User: The target is Bacteriohemerythrin from Aneurinibacillus.
Target sequence: MSEEITKVEFTDDLYTGIEFVDDQHRQLIDRINMLLDAIQQNDEEFIEDTVGYVLQYTLFHFKSEENVMMRSLYEEFEMHRDQHSIFIKKMFALKMEIEESGITQALVQTLKKELLEWLIMHIQVQDKKLASIEMEAHL
Starting binder sequence: RRFKEEFKALFEIFLRFFDEYEYYRARGRRRGRDDEYPEMSFDDFFDMLIVFNREFNILKREKRKER

The two are predicted to dock like this:
Amino acid sequence: MSEEITKVEFTDDLYTGIEFVDDQHRQLIDRINMLLDAIQQNDEEFIEDTVGYVLQYTLFHFKSEENVMMRSLYEEFEMHRDQHSIFIKKMFALKMEIEESGITQALVQTLKKELLEWLIMHIQVQDKKLASIEMEAHL
Amino acid sequence: RRFKEEFKALFEIFLRFFDEYEYYRARGRRRGRDDEYPEMSFDDFFDMLIVFNREFNILKREKRKER
């Protein structure tokens, strides 16, 4: 079996120095850790609830990121929005799969390997890009 | 049981709307014609997604308690 994520730590290399980014980053990590904890407990209702919490905050966070990119006329905005849209659609499709089939082991593996790992990496990469944009906008 | 089928139907309608929104956004971008972009702003689209997910989560929790 490949490596299994059990907890995400807020490390110094994720810290941007931009208060609203760092706050949203912490809030999202907290919700990801809640979901990882629910998965480890194998508590189906807790898993479903925390999927909802992760998606709710991810939507808020992506909205904030896209507003920053639009204000800055960021050249790669449309590419980033495409990535956000793919992830959001996958998360909503996963919620529909839960309605159809419940929480299965295959669904949990998809959630961990294809969605949570992607989200964590995206946040790490995106934080560096946002910090660079804000530093360049100084007058 | 009937509730589950109604939820699934609502969800499918929502996902079709999501796909149509993104299709017209991409089409407008590729063709460079403003009149082909969706009328709904990015902010309004995200707010709709946020509200839909929140209300769905609340309703699911309420239906669990009724069992």
């Amino acid at each position: 079996m490949s490596e299994e994520i059990t907890k995400v730590e807020f490390t110094d290399d994720l810290y941007t120095g931009i208060e609203f980014v760092d706050d949203q980053h912490r809030q999202l990590i907290d919700r990801i850790n809640m979901l990882l904890d629910a998965i480890q407990q194998n508590d189906e209702e807790f898993i479903e609830d925390t999927v909802g919490y992760v998606l709710q905050y991810t939507l808020f966070h992506f909205k904030s990121e896209e507003n920053v990119m639009m204000r800055s006329l960021y050249e790669e905005f449309e590419m980033h929005r495409d990535q956000h849209s793919i992830f959001i659609k996958k998360m909503f499709a996963l919620k529909m799969e839960i309605e159809e089939s419940g929480i299965t082991q295959a669904l949990v593996q998809t959630l961990k390997k294809e969605l949570l790992e992607w989200l964590i990496m995206h946040i790490q990469v995106q934080d560096k890009k946002l910090a660079s944009i804000e530093m360049e906008a100084h007058l | 049981r009937r509730f589950k089928e109604e939820f699934k139907a609502l969800f499918e309608i929502f996902l079709r709307f999501f796909d149509e929104y993104e299709y017209y956004r991409a089409r407008g971008r590729r063709r460079g014609r403003d009149d082909e972009y969706p009328e709904m702003s990015f902010d309004d689209f995200f707010d709709m997604l946020i509200v839909f997910n929140r209300e769905f989560n609340i309703l699911k929790r309420e239906k669990r308690k009724e069992r």
Every structure and binding effect discussed here is computed, not measured, and may be wrong. What does changing leucine 49 to glutamine do?

Reply: This variant is predicted to bind far worse, so the starting design remains the working design. Leu49, on the binder's second helix, rests against the target's Leu59. With glutamine the model no longer places the binder confidently, so no new contacts can be read. A likely reason is that a polar side chain suits this greasy spot poorly.

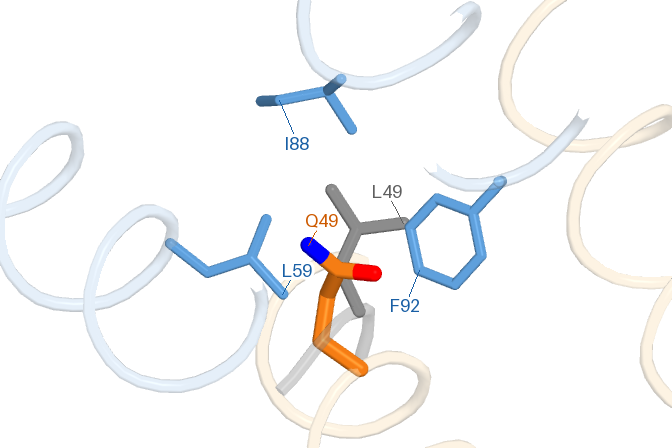
Leucine 49 to glutamine, with the old side chain in gray, the new one in orange, and target residues Leu59, Ile88 and Phe92 in blue. Throughout, dashed lines are the polar contacts of just the one model drawn; the text counts only contacts that most of the models share.

User: What about three replacements on helix 2 together: leucine 49 to arginine, phenylalanine 52 to leucine and phenylalanine 56 to tyrosine?

Reply: The trio scores far below the working design and is dropped. Before the change, Leu49 touches the target's Leu59, Phe52 meets Phe92, and Phe56 lies against Lys95 and Glu99. Afterwards there is no trustworthy pose to compare. Arginine puts a charge where leucine had a nonpolar neighbor, which may contribute, but the three effects can't be separated.

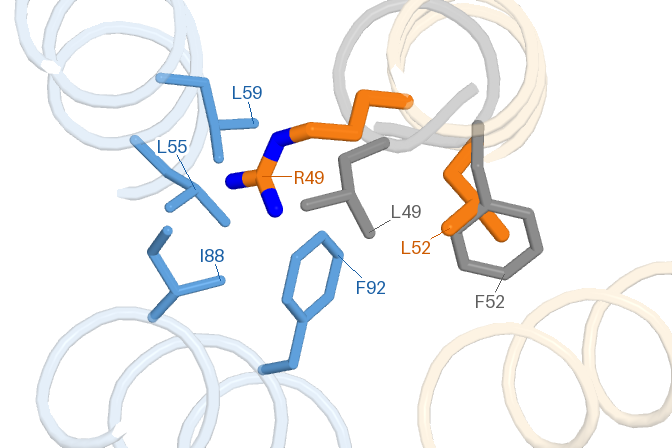
Leucine 49 to arginine and phenylalanine 52 to leucine, near target residues Leu55, Leu59, Ile88 and Phe92.

User: Now aspartate 19 to serine on helix 1, with asparagine 57 to glutamine on helix 2?

Reply: Predicted to be strongly deleterious; the working design stays as it was. Asp19 forms a salt bridge with the target's Lys89, and Asn57 hydrogen-bonds to Lys95. Serine has no charge to offer Lys89, a plausible part of the loss. Glutamine keeps the same polar group on a longer chain, so its share is unclear, and the binder's placement is again uncertain.

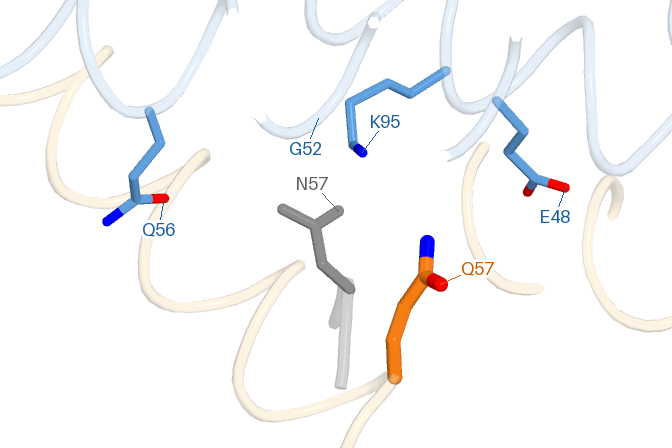
Asparagine 57 to glutamine, near target residues Glu48, Gly52, Gln56 and Lys95.

User: And phenylalanine 11 to glutamate, asparagine 57 to glutamate and arginine 64 to lysine?

Reply: This variant also falls far below the working design, which is kept. Phe11 on helix 1 covers the target's Phe92, Lys95 and Met96. On helix 2, Asn57 hydrogen-bonds to Lys95, while Arg64 lies on Glu45 and pairs with Glu48 and Asp49. The model gives no reliable replacement contacts. Swapping an aromatic ring for a charge at position 11 may hurt beside Phe92 and Met96; lysine 64 at least keeps its positive charge.

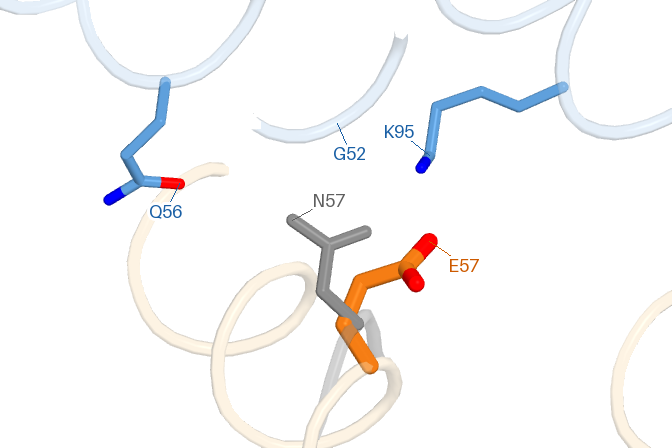
Asparagine 57 to glutamate, near target residues Gly52, Gln56 and Lys95.

User: What if glutamate 22 becomes lysine and asparagine 57 becomes tyrosine?

Reply: The pair is predicted to bind worse, and neither replacement is kept. Glu22, on helix 1, has a salt bridge with the target's Arg81 and a hydrogen bond to Ser85; Asn57 has its hydrogen bond to Lys95. In the variant the binder adopts a different pose, and neither new side chain keeps a steady contact with the target. Lysine would bring a positive charge towards Arg81, so repulsion may play a part.

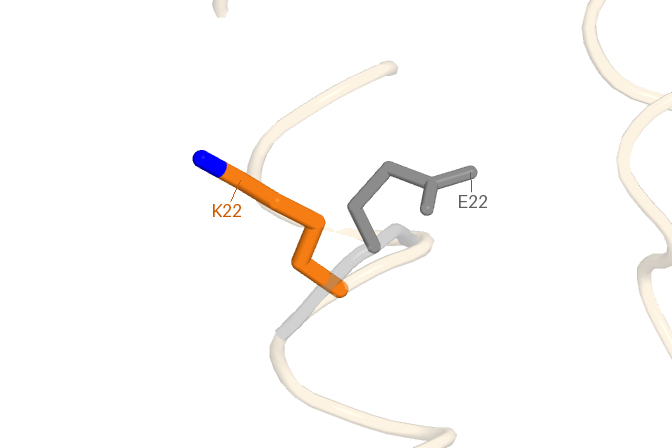
Glutamate 22 to lysine, with the old binder laid onto the new pose and no target residue close enough to be drawn.

User: Next, phenylalanine 11 to methionine, isoleucine 50 to valine and asparagine 53 to tyrosine?

Reply: The prediction is far worse binding, so the working design is unchanged. Phe11 covers Phe92, Lys95 and Met96 of the target. Ile50 touches Leu59, and its backbone hydrogen-bonds to Gln56. Asn53 hydrogen-bonds to Gln56, Lys95 and the backbone of Gly52, while also touching Leu55 and Phe92. No confident pose replaces these. Methionine and valine stay nonpolar, so the much bulkier tyrosine at a closely surrounded position is a reasonable suspect, though not an isolated one.

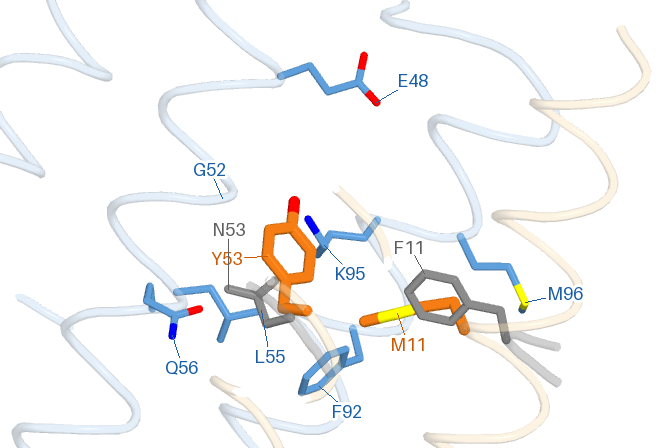
Asparagine 53 to tyrosine and phenylalanine 11 to methionine, near target residues Glu48, Gly52, Leu55, Gln56, Phe92, Lys95 and Met96.

User: How about glutamate 12 to tryptophan, arginine 29 to tyrosine and phenylalanine 46 to valine?

Reply: It scores far below the working design and is set aside. On helix 1, Glu12 sits uncomfortably near the target's Glu100, a like charge, and Arg29 pairs with Glu78. On helix 2, Phe46 fills a site formed by Leu59, Phe62, Lys63, Glu66 and Ile88. The variant's pose is too uncertain to show what replaces them. Valine is much smaller than phenylalanine and may leave that site underfilled, but the other two changes could matter as well.

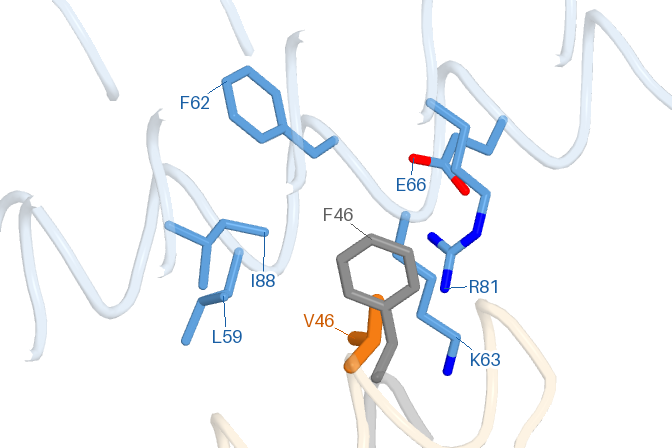
Phenylalanine 46 to valine, near target residues Leu59, Phe62, Lys63, Glu66, Arg81 and Ile88.

User: Phenylalanine 14 to leucine, by itself?

Reply: This replacement is predicted to be beneficial, and it becomes the working design. Position 14, on helix 1, touches the target's Phe92 with either side chain. The visible gain is elsewhere: the binder's Lys4 now reaches Glu99 and Glu100 and hydrogen-bonds to the backbone of Glu100. Why leucine would bring this about is not clear from the contacts.

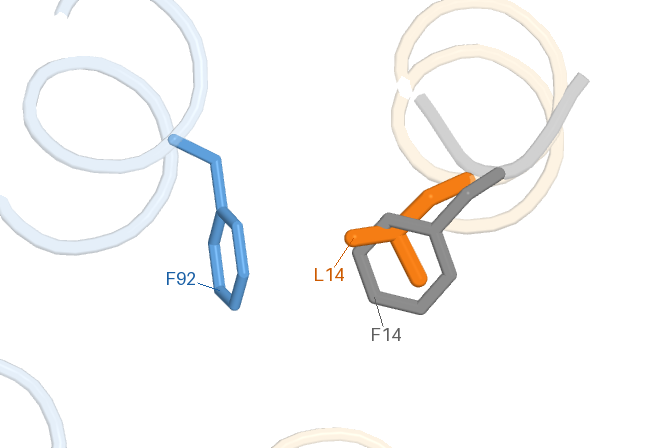
Phenylalanine 14 to leucine, near target residue Phe92.

User: On that design, phenylalanine 11 and phenylalanine 46 both to tyrosine?

Reply: The double variant scores above the working design and replaces it. Tyr11 still covers the target's Phe92 and Met96, gaining Ala93 but giving up Lys95 and Glu99. Tyr46 keeps all of Phe46's neighbors and adds a hydrogen bond to Glu66. That added bond is an appealing explanation, since tyrosine keeps the ring and brings a hydroxyl, but contacts shift elsewhere too and the two changes aren't tested apart.

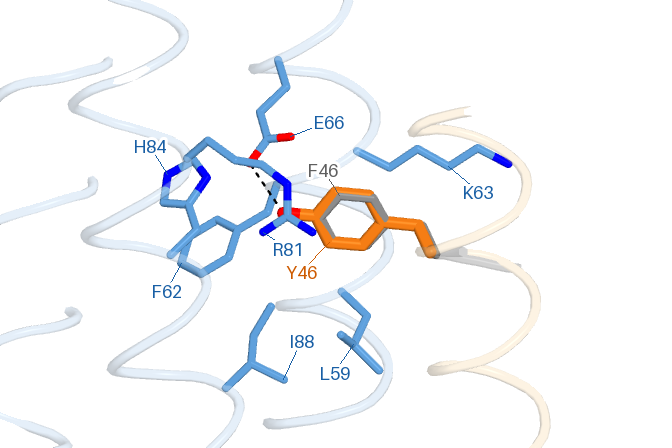
Phenylalanine 46 to tyrosine, near target residues Leu59, Phe62, Lys63, Glu66, Arg81, His84 and Ile88.

User: Then aspartate 43 to tyrosine with tyrosine 46 to aspartate?

Reply: Predicted binding drops sharply, and both replacements are rejected. Asp43 touches the target's Lys63 and hydrogen-bonds to Asn67; Tyr46 holds the site just described. The variant has no dependable pose. Aspartate at 46 gives up the ring and places a negative charge near Glu66, which probably hurts, although the change at 43 may share the blame.

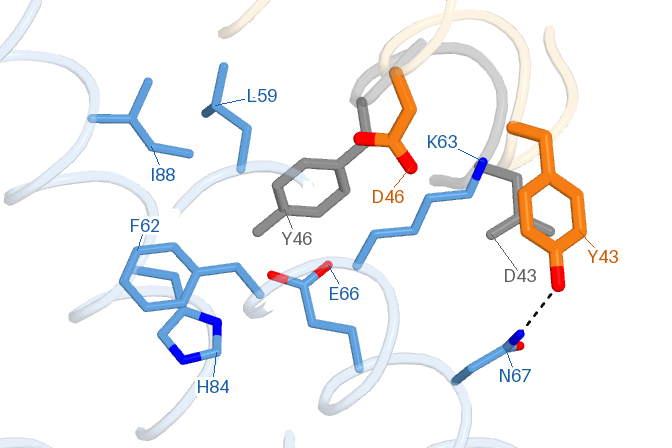
Tyrosine 46 to aspartate and aspartate 43 to tyrosine, near target residues Leu59, Phe62, Lys63, Glu66, Asn67, His84 and Ile88.

User: And lysine 60 to leucine, near the end of helix 2?

Reply: It is predicted to bind worse, so lysine stays. Lys60 forms salt bridges with the target's Glu48 and Glu99, whereas Leu60 merely rests against Glu99. The binder's Arg67 also loses its salt bridge with Glu45, though Lys63 gains a hydrogen bond to the backbone of Glu99. A nonpolar side chain probably has little to offer these acidic neighbors.

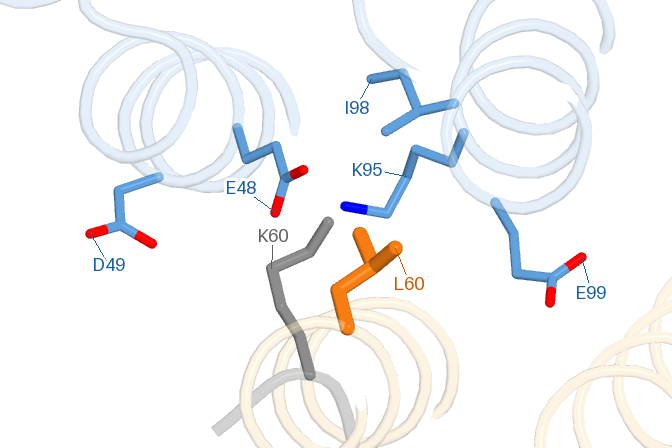
Lysine 60 to leucine, near target residues Glu48, Asp49, Lys95, Ile98 and Glu99.

User: What about leucine 14 back to phenylalanine, aspartate 43 to asparagine and lysine 60 to glutamine?

Reply: Together they are predicted to be beneficial, and all three carry forward. Phe14 still meets the target's Phe92, and Asn43 keeps the contact with Lys63 and the hydrogen bond to Asn67. Gln60 trades its salt bridges for a hydrogen bond to Glu99. Several contacts vanish elsewhere, including Arg29's salt bridge with Glu78, so the contact list doesn't explain the gain, and no single replacement can claim it.

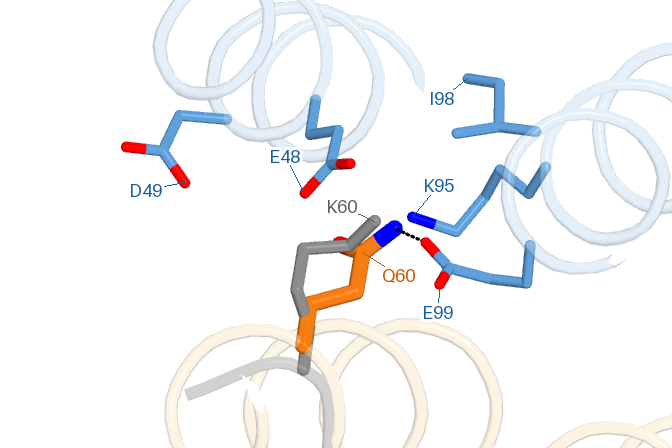
Lysine 60 to glutamine, near target residues Glu48, Asp49, Lys95, Ile98 and Glu99.

User: Lysine 8 to arginine, phenylalanine 42 to leucine and isoleucine 50 to methionine?

Reply: The trio is predicted to be neutral, so the working design stays put. Arg8 gains a salt bridge with the target's Glu100, and Arg29 regains one with Glu78. Leu42 keeps Glu66 and Met70 but loses Asn67 and Arg81, while Met50 keeps Leu59 and adds Gln56 and Phe60. The gains and losses may simply offset one another.

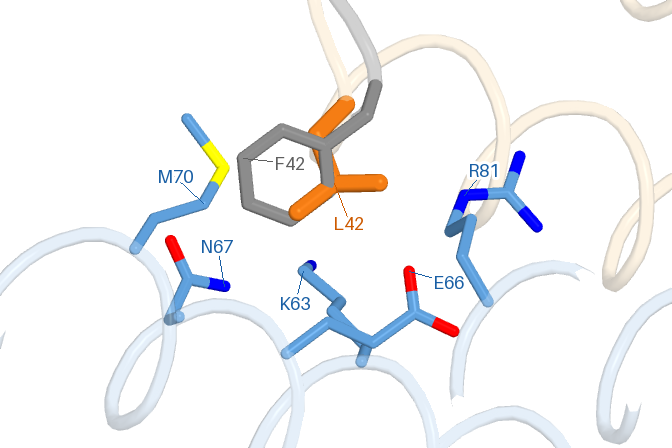
Phenylalanine 42 to leucine, near target residues Lys63, Glu66, Asn67, Met70 and Arg81.

User: Isoleucine 50 to methionine alone?

Reply: There is essentially no predicted change, and isoleucine is retained. Met50 makes the same extra contacts with the target's Gln56 and Phe60 while holding Leu59. Both side chains are nonpolar, which may be why the site accepts either.

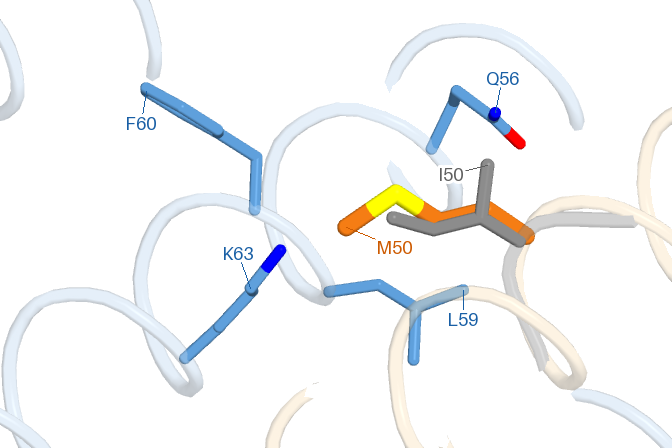
Isoleucine 50 to methionine, near target residues Gln56, Leu59, Phe60 and Lys63.

User: And phenylalanine 42 to leucine alone?

Reply: This one scores level with the working design, which keeps its phenylalanine. Leu42 still touches the target's Glu66, Asn67 and Met70, losing only Arg81. That contact seems to matter little here, and a smaller nonpolar side chain appears to be enough.

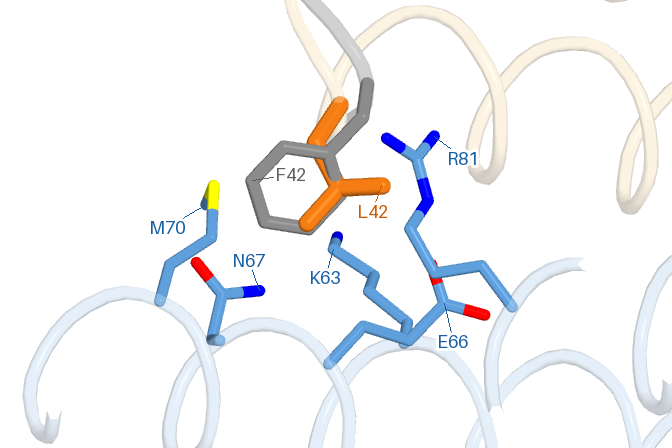
Phenylalanine 42 to leucine as a single replacement, near target residues Lys63, Glu66, Asn67, Met70 and Arg81.

User: Lysine 4 to tyrosine, asparagine 43 to serine and asparagine 53 to arginine?

Reply: The combination is predicted to be severely deleterious, and none of it is kept. Lys4 holds the target's Glu100, Asn43 contacts Lys63 and Asn67, and Asn53 still has its hydrogen bonds to Gly52, Gln56 and Lys95. Their replacements have no confidently modelled contacts. Arginine at 53 is larger and brings a positive charge near Lys95, a plausible problem, but losing Lys4's charge near Glu100 could also count.

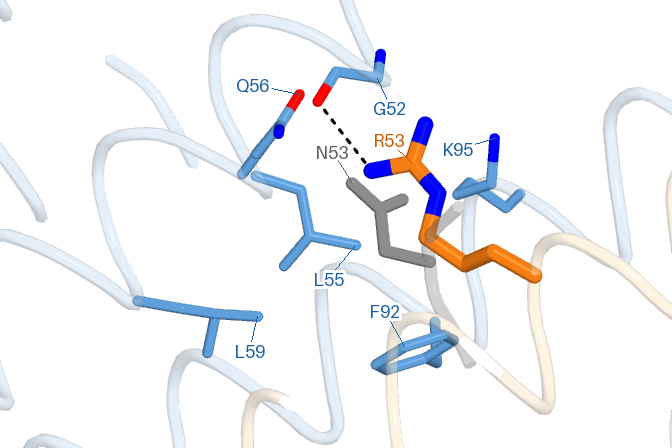
Asparagine 53 to arginine, near target residues Gly52, Leu55, Gln56, Leu59, Phe92 and Lys95.

User: Arginine 29 to lysine, with aspartate 35 to glutamate in the loop?

Reply: Predicted binding is unchanged, and the working design stands. Arg29 has only a faint contact with the target's Glu78, and Lys29 has no steady one. Residue 35 doesn't steadily touch the target before or after. Both replacements preserve charge, and neither site contributes much in this model.

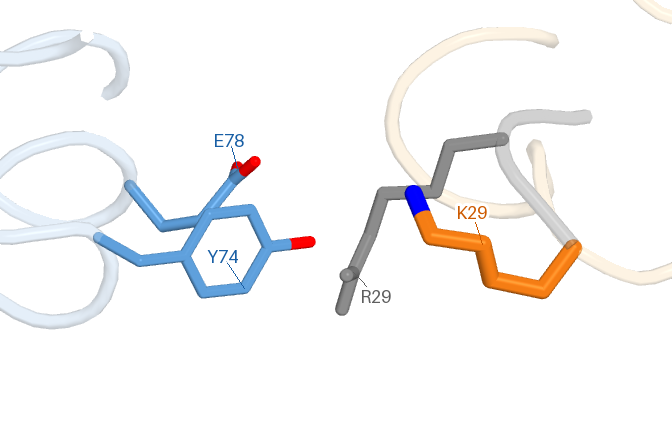
Arginine 29 to lysine, near target residues Tyr74 and Glu78.

User: Which design is best overall, and how does it differ from the start?

Reply: The best is the working design that came from restoring phenylalanine 14 and adding asparagine 43 and glutamine 60. Against the start it carries tyrosine 11, asparagine 43, tyrosine 46 and glutamine 60, and it is predicted to bind far better.
Final binder sequence: RRFKEEFKALYEIFLRFFDEYEYYRARGRRRGRDDEYPEMSFNDFYDMLIVFNREFNILQREKRKER

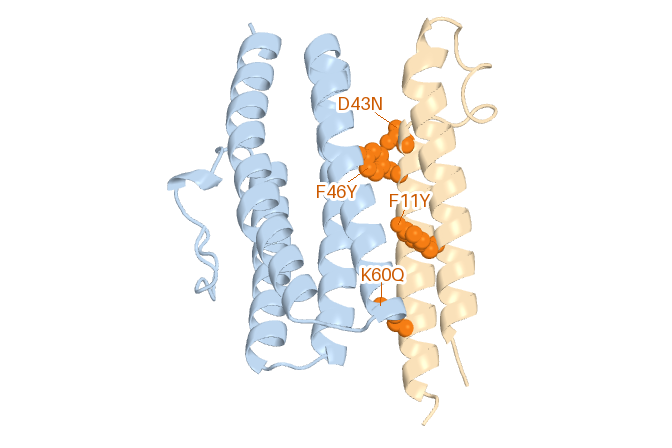
The whole final complex, with the target in pale blue, the binder in pale orange, and the side chains that differ from the start as orange spheres.

User: So what does this target want from a binder?

Reply: The predictions favor two helices with a nonpolar and aromatic center and matched charges around it. Leucine at 49 is the clearest need: glutamine alone is predicted to be very harmful, and arginine appears in another failing group. Position 46 favors a large aromatic, with tyrosine able to reach the target's Glu66; valine and aspartate both occur in poor combinations. Position 11 accepts phenylalanine or tyrosine against Phe92 and Met96, while glutamate and methionine remain doubtful.

Asparagine looks best kept at 53 and 57, where every tested group that changes either one does worse, though none isolates the cause. Position 60 favors a polar side chain near Glu99, either lysine or glutamine, over leucine. Asp19 facing Lys89, Glu22 near Ser85 and Arg64 facing Glu48 and Asp49 also look worth keeping, with less certainty because they are changed only alongside others.

There is freedom too: 42 and 50 tolerate other nonpolar side chains, and 14 works as phenylalanine or leucine. What the predictions advise against is a polar side chain at 49 or a purely nonpolar one at 60; they also urge caution about bulk at 53 and about placing like charges together.